The target was a DUF982 domain-containing protein from Rhodobacterales.

Target sequence: MPTSPRIPFDQMPAPQQAGILCNDPRFQRFAAMRCGLPGQQFGETAAAAYLRNCCKITSRNALSTDPTAAKAFEALKTSFDGWTGKQAMPRGKGR

Starting nanobody, numbered sequentially along the chain: QVQLVESGGGVVQPGRSLRLSCAASGFTSSNLIMGWYRQAPGKQRELVASIIDFIGSINYADSVKGRFTISRDNSKNTMYLQMNSLKPEDTAVYYCAKGTIGYGGPKKKYWGQGTQVTVSS

Predicted starting complex, target first:
């Protein structure tokens, strides 16, 4: 097994980051809000469809191979962090 | 360019049905969220029903569940709201809306002009 959950989020490969976000209840609420359903909660599958649509991809692996998709994913993460009031990489710890 | 046109409103007695149509033009195909909203006099505009295209999710306001059905005909680029068992409380101007989802860019929602639905004895 690679290094366990102690790897900082921002150091993970983008496809892994996307998987973590799609299972994160906060991101699931954010995705629902962005889809016009504020206060609702998406499941993992709906959040994943939202993410893929935002990045114009069909597979998460494209986040590491397609520069345009990678830029869209960075923008999506920045928007999510702004919504939560958090930075993606504060001072070496989450938040 | 982008245009939404509602039709099908009218005056009906309680218990009757109406079908609203929303014809859309000028949209690019991806990242669309579509829905119907209504605004009664003196009230804020509220969501009635929505379709999230890329998920296939359909959502309804509690006040219309079981009575209203949202649908679309992709070949005609038209969205519908079938309204059954209409009540006086459903009286409102009904608007269709379409919104785009961007990745880091602005989110824009487009509205039709509205169609009046009046349910009265």
């Amino acid at each position: 097994m690679p290094t366990s959950p102690r790897i900082p989020f921002d150091q993970m490969p983008a496809p892994q980051q996307a998987g973590i976000l799609c299972n994160d209840p906060r991101f699931q609420r954010f995705a629902a809000m962005r889809c016009g359903l504020p206060g609702q909660q998406f499941g993992e599958t709906a959040a994943a469809a939202y993410l893929r649509n935002c990045c114009k991809i069909t597979s998460r692996n494209a986040l590491s191979t397609d520069p345009t998709a990678a830029k869209a994913f960075e923008a999506l993460k920045t928007s999510f962090d702004g919504w939560t009031g958090k930075q993606a990489m504060p001072r070496g710890k989450g938040r | 360019q982008v245009q939404l046109v509602e039709s099908g409103g009218g005056v009906v007695q309680p218990g009757r049905s109406l079908r609203l149509s929303c014809a859309a033009s000028g949209f690019t195909s991806s990242n669309l969220i579509m829905g119907w909203y209504r605004q009664a006099p003196g009230k804020q505009r509220e969501l009635v029903a929505s379709i999230i295209d890329f998920i296939g999710s359909i959502n309804y306001a509690d006040s219309v569940k079981g009575r209203f059905t949202i649908s679309r005909d992709n070949s005609k680029n038209t969205m519908y709201l079938q309204m059954n068992s209409l009540k006086p409380e459903d009286t409102a101007v009904y608007y269709c809306a379409k919104g785009t989802i961007g990745y880091g860019g602005p989110k824009k929602k487009y509205w039709g002009q509205g169609t009046q639905v009046t349910v009265s004895s």

All structures and outcomes described here were predicted by computation, and none was measured in an experiment.

Round 1 tried I55W in CDR2 of the starting design, the initial reference, and the predicted effect was negative. Neither the isoleucine nor the tryptophan version could be placed reliably on the target, so contacts could not explain the difference. The change was dropped.

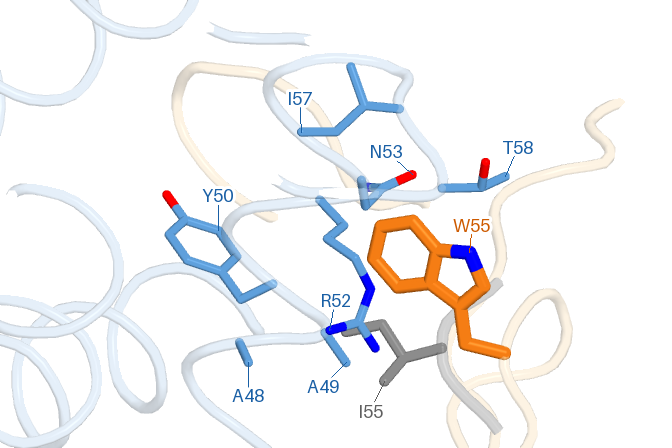
I55W near target Ala49, Tyr50 and Asn53, with the old binder laid onto the new pose, the old side chain in gray, the new one in orange and target residues in blue. Here and below, any dashes link polar atoms that lie close in one sampled model; the discussion ignores those that don't recur across predictions.

Round 2 paired L32D in CDR1 with G104S in CDR3 and brought a large predicted gain. The binder now took up a defined position, in which its Asp32 hydrogen-bonded to target Asn53 and its Ser104 grazed target Arg34 and Ser79. Aspartate can accept a hydrogen bond from an asparagine amide, as a leucine side chain cannot, but neither change was tested alone. This variant became the reference.

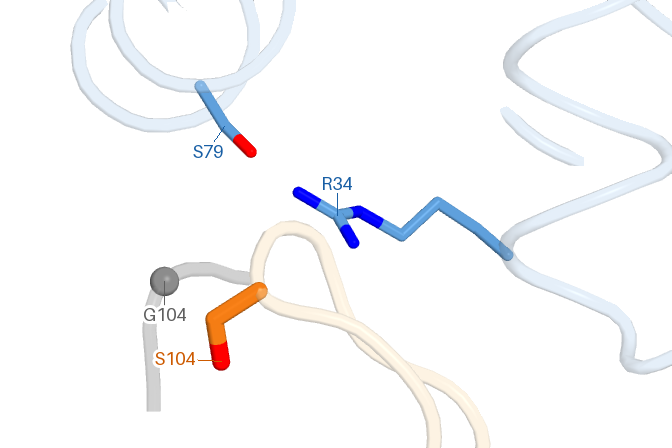
G104S beside target Arg34 and Ser79, with the old binder laid onto the new pose.

Round 3 combined D32H, N59Y and Y103E, and predicted binding was weaker. Binder His32 lost the hydrogen bond to target Asn53, and Tyr59 only packed against target Gln40, where asparagine had made a hydrogen bond. Binder Tyr103 had rested on target Cys54, Ala75 and Leu76, whereas Glu103 packed on Ala72 and Ala75. A charge probably suited this nonpolar patch poorly, though any of the changes could have contributed.

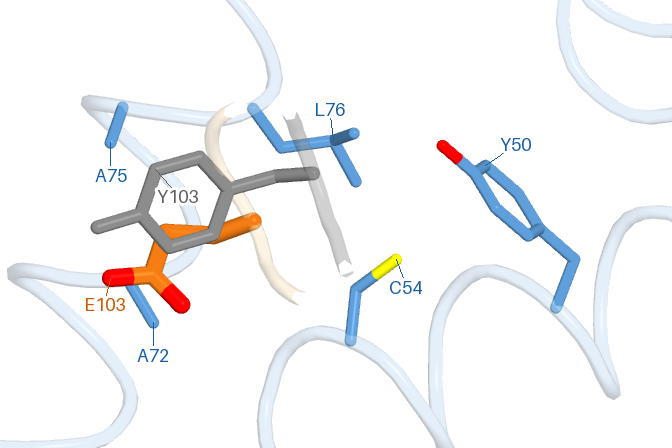
Y103E with target Cys54, Ala72, Ala75 and Leu76.

Round 4 introduced G99I, I101F and Y103P, which left predicted binding about the same. Binder position 99 made no lasting contact either way. Phe101 kept target Tyr50, traded Cys35 for Cys54 and lost a backbone hydrogen bond to Asn53, while Pro103 only brushed the target. The binder shifted, and new contacts from its Asn31, Ile33 and Pro106 may have offset the losses. The reference stayed as it was.

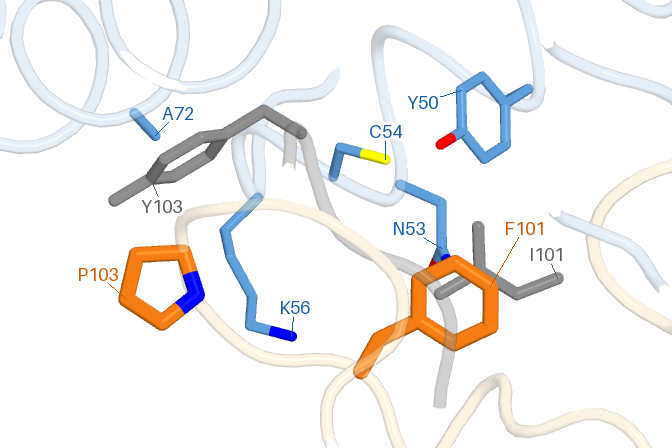
Y103P and I101F near target Tyr50, Asn53, Cys54 and Ala72, with the old binder laid onto the new pose.

Round 5 applied I55W to the round 2 reference, and the modelled interaction got much weaker. Binder Ile55 had packed against target Phe42 and Ala46, but with tryptophan there, no reliable binding position emerged. Both side chains are hydrophobic, so the likely problem was the size or shape of the indole ring.

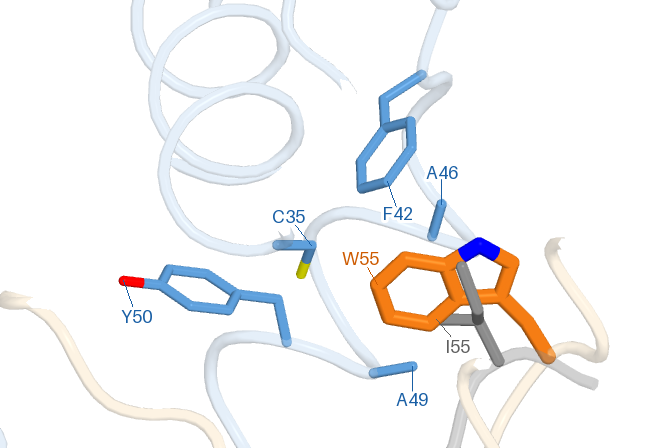
I55W with target Phe42, Ala46 and Ala49.

In round 6, S29I and Y103P together were predicted to diminish binding. Binder position 29 had no consistent target contact before or after. Pro103 lay against target Ala72, Ala75 and Leu76 and kept the backbone hydrogen bond to Ser79. Elsewhere, however, binder Phe54 lost its packing on target Cys35 and Tyr50, and binder Ile101 also left Cys35. The cost may therefore have arisen away from the changed residues.

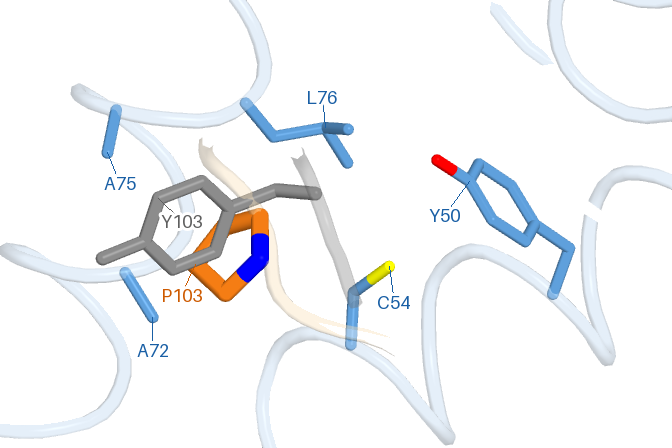
Y103P among target Cys54, Ala72, Ala75 and Leu76.

Round 7 tested I55K with S104E, and the result was a large predicted loss. The variant could not be placed on the target with confidence. Lysine put a charge where binder Ile55 had met the nonpolar target residues Phe42 and Ala46. That seemed a likelier cause than replacing the lightly engaged Ser104, although the two effects were not separated.

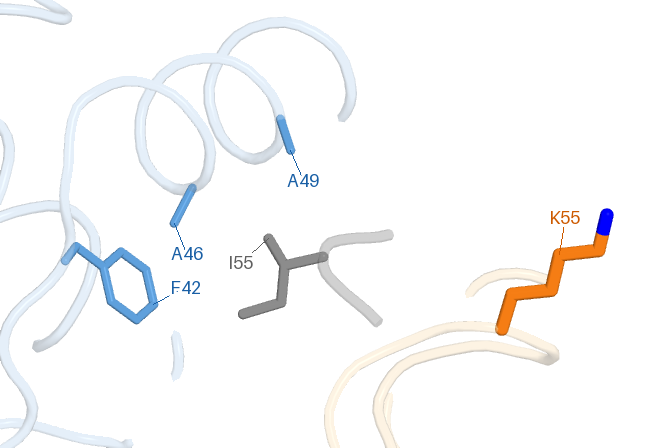
I55K near target Phe42, Ala46 and Ala49, with the variant laid onto the earlier design's pose.

Round 8 made the single CDR2 change G56N, which was predicted to boost binding. Neither glycine nor asparagine held a stable contact with the target, so the contacts offered no explanation. The variant became the reference, carrying L32D, G56N and G104S.

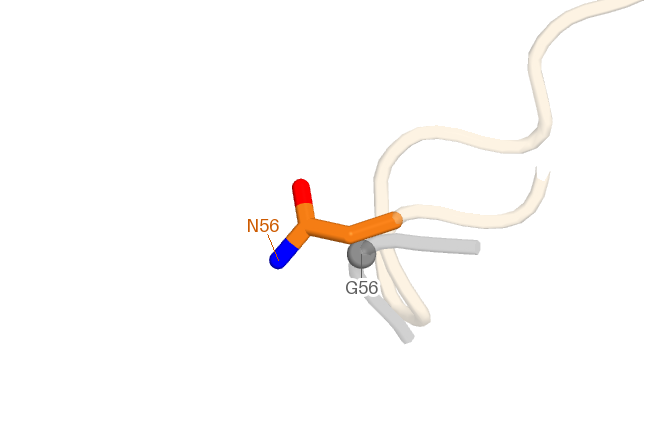
G56N, with no target residue close enough to be drawn.

With G102H in round 9, predicted binding was weaker. The backbone of binder Gly102 had hydrogen-bonded to target Tyr50, whereas His102 only skimmed Arg34, Tyr50 and Cys54. Its neighbour Ile101 also lost a backbone hydrogen bond to target Asn53. Having no side chain, glycine probably let this stretch of CDR3 lie close to the target helix.

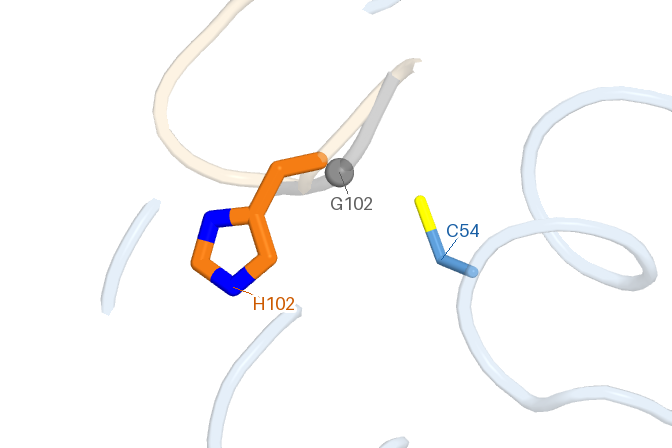
G102H next to target Cys54.

Round 10 brought together I55N, Y103N and S104T, and the predicted effect was strongly negative. The binder sat differently on the target. Its Asn55 no longer held target Phe42 and Ala46, and Thr104 made no persistent contact. Asn103 packed only on target Cys54, giving up the tyrosine's contacts with Arg34, Ala75, Leu76 and Ser79. Placing small polar amides at two largely nonpolar patches plausibly removed too much packing at once.

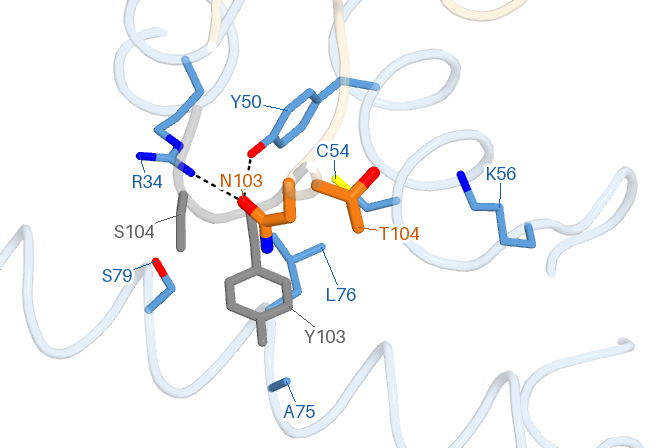
Y103N and S104T with target Arg34, Cys54, Ala75, Leu76 and Ser79.

Round 11 tried G105D alone and gave a large predicted loss. Like the glycine before it, binder Asp105 made only glancing contact with target Arg34, so the opposite charges yielded no salt bridge. Binder Asp32 and Ile101 both lost their hydrogen bonds to target Asn53, and Ile101 came off target Cys35. The loop may have needed glycine's flexibility or small size to position its other residues.

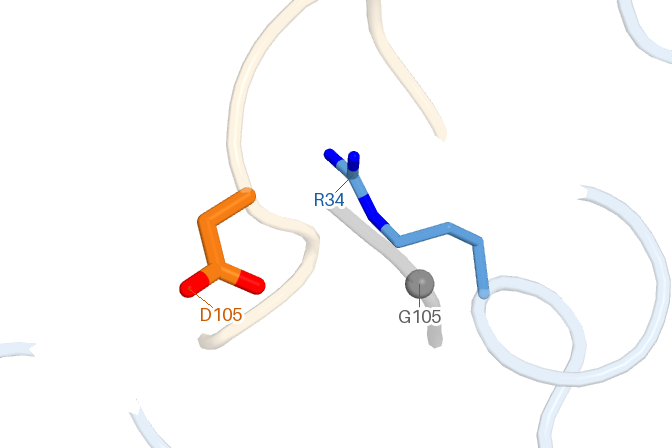
G105D beside target Arg34, with the old binder laid onto the new pose.

In round 12, F54L made the modelled interaction much weaker. Binder Phe54 had packed among target Cys35, Ala49, Tyr50 and Asn53, while leucine scarcely reached Ala49. The binder shifted, its Ile52 left target Cys35 and Leu37, and its Asp32 lost the bond to target Asn53. New contacts from binder Asn31 and Ile33 did not compensate. Hydrophobicity alone was apparently insufficient at a site that suited a broad aromatic ring.

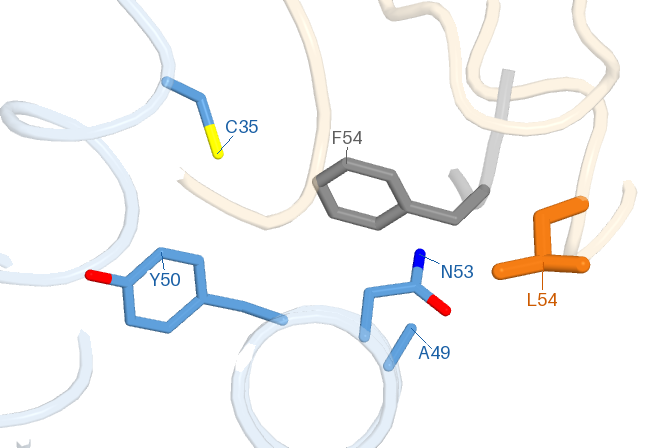
F54L among target Cys35, Ala49, Tyr50 and Asn53.

Round 13 combined I52A and I55L, which were predicted to diminish binding sharply. In the reference, binder Ile52 had covered target Cys35 and Leu37, and Ile55 had covered Phe42 and Ala46. The variant had no dependable pose. Alanine removes most of a side chain and leucine moves its branch point, so either could have spoiled the fit of CDR2.

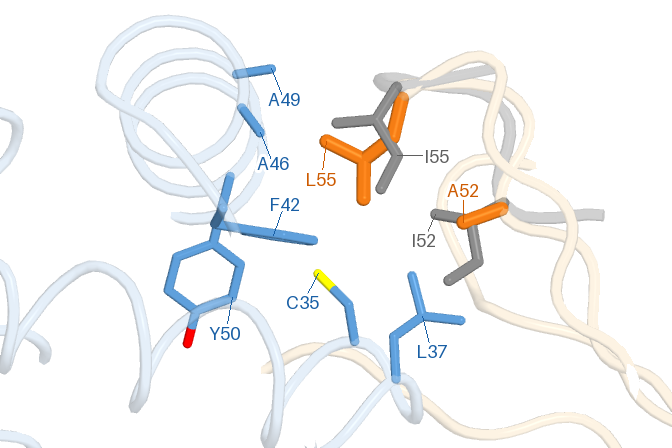
I55L and I52A with target Cys35, Leu37, Phe42 and Ala46.

Round 14 introduced N56G, Y103P and S104D, and predicted binding was stronger. Binder Pro103 nestled against target Cys54, Ala72, Ala75 and Leu76, a nonpolar patch suited to its compact ring, and kept the backbone hydrogen bond to Ser79. Asp104 lightly touched target Ala75 and Ser79, and the restored Gly56 had no steady partner. Binder Ile33 gained packing on target Cys35, while Ile101 and Gly102 lost their backbone hydrogen bonds.

No single change could be credited, especially as Y103P had brought no predicted gain in other combinations. This variant became the reference.

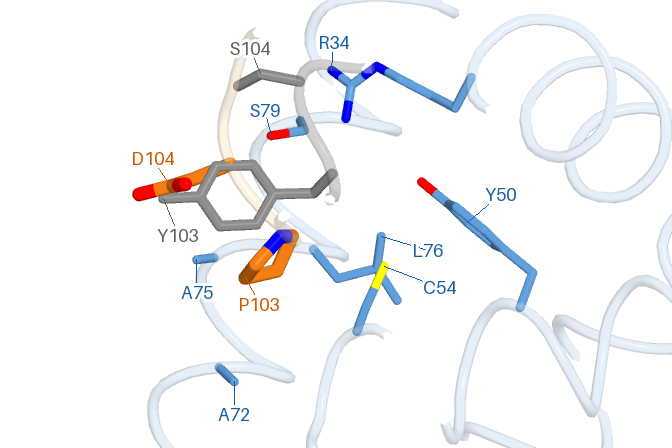
Y103P and S104D with target Cys54, Ala72, Ala75, Leu76 and Ser79.

Round 15 tested I52L, G102P and K107L, and a large predicted loss followed. Binder Leu52 still packed on target Cys35 and Leu37, Pro102 made faint contacts much as glycine had, and Leu107 newly brushed target Arg34 and Gly36. These modest differences did not explain the size of the loss. Proline may have constrained a backbone that needed glycine, in keeping with round 9, but it was not tested alone.

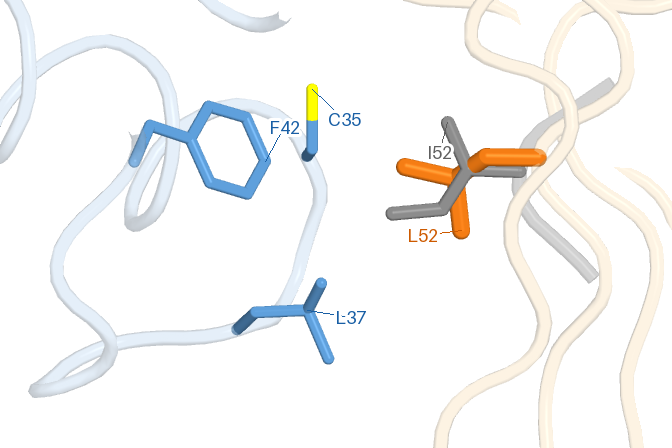
I52L near target Cys35, Leu37 and Phe42.

After F54N and P103Y in round 16, predicted binding was far weaker. Both original residues had packed broadly on the target, and the variant could no longer be positioned reliably. Since tyrosine at binder position 103 had been compatible with earlier references, losing the Phe54 ring was the more probable cause, as round 12 also suggested.

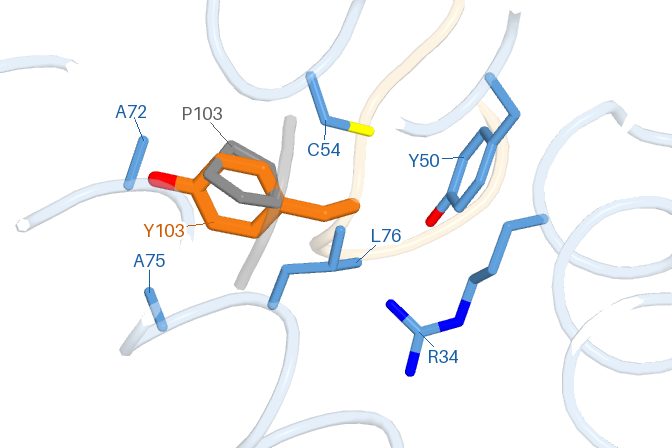
P103Y with target Cys54, Ala72, Ala75 and Leu76.

Round 17 made the single change P103A, and the predicted effect was roughly neutral. Binder Ala103 lost target Ala75 but still packed on Cys54, Ala72 and Leu76. It kept the backbone hydrogen bond to target Ser79 and added one to the backbone of Leu76. A small nonpolar side chain thus appeared sufficient here, even without proline's rigidity. The reference kept Pro103.

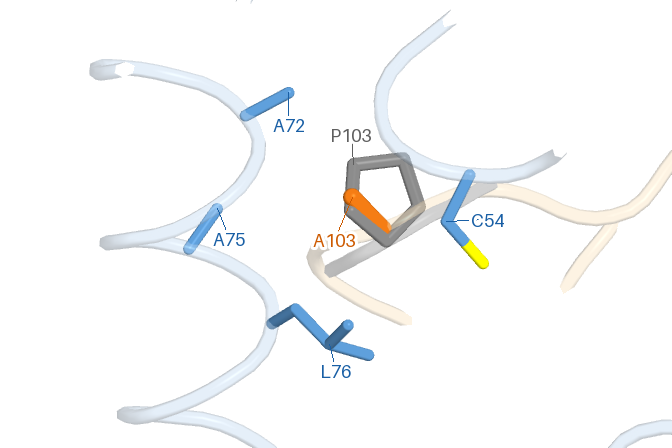
P103A among target Cys54, Ala72, Ala75 and Leu76.

The best design overall was the round 14 variant, which differed from the start by L32D, Y103P and G104D. Its predicted binding was far stronger than that of the starting design, and its interface was modelled with moderate confidence.

Final sequence: QVQLVESGGGVVQPGRSLRLSCAASGFTSSNDIMGWYRQAPGKQRELVASIIDFIGSINYADSVKGRFTISRDNSKNTMYLQMNSLKPEDTAVYYCAKGTIGPDGPKKKYWGQGTQVTVSS

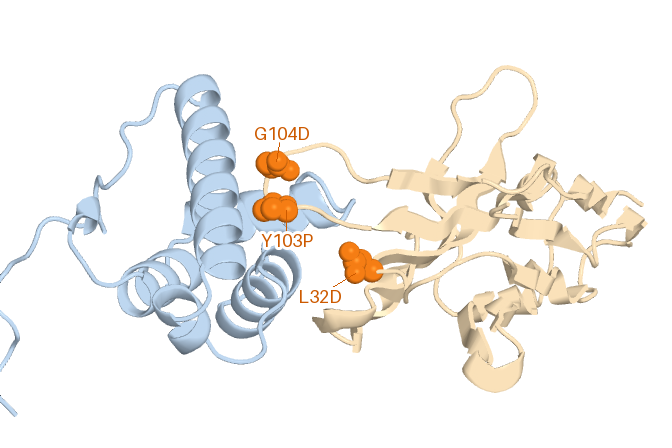
The whole final complex, with the target in pale blue, the binder in pale orange and the side chains that differ from the start as orange spheres.

Taken together, the predictions favored a binder built around a hydrophobic CDR2. They preferred aromatic Phe54 against target Cys35, Ala49, Tyr50 and Asn53, flanked by Ile52 on target Cys35 and Leu37 and by Ile55 on target Phe42 and Ala46. Single changes supported the choices at binder positions 54 and 55, whereas Ile52 was only ever replaced alongside other residues. Binder Ile33, Asn59 and Ile101 extended the packing, on target Cys35, Leu37 and Tyr50 respectively.

Around this core, the favored designs had a hydrogen-bond acceptor, Asp32, facing target Asn53. At binder position 103, proline and alanine served about equally, packing on the patch around target Ala72 and Leu76 while the backbone bonded to Ser79. Serine or aspartate at binder position 104 accompanied predicted gains, though neither made much contact.

The predictions argued against replacing the binder's Phe54 ring, putting tryptophan at position 55, or giving up the glycines at 102 and 105, even to bring an acid near target Arg34. With less certainty, because those changes came in groups, they also disfavored charged or small polar side chains at binder positions 55 and 103.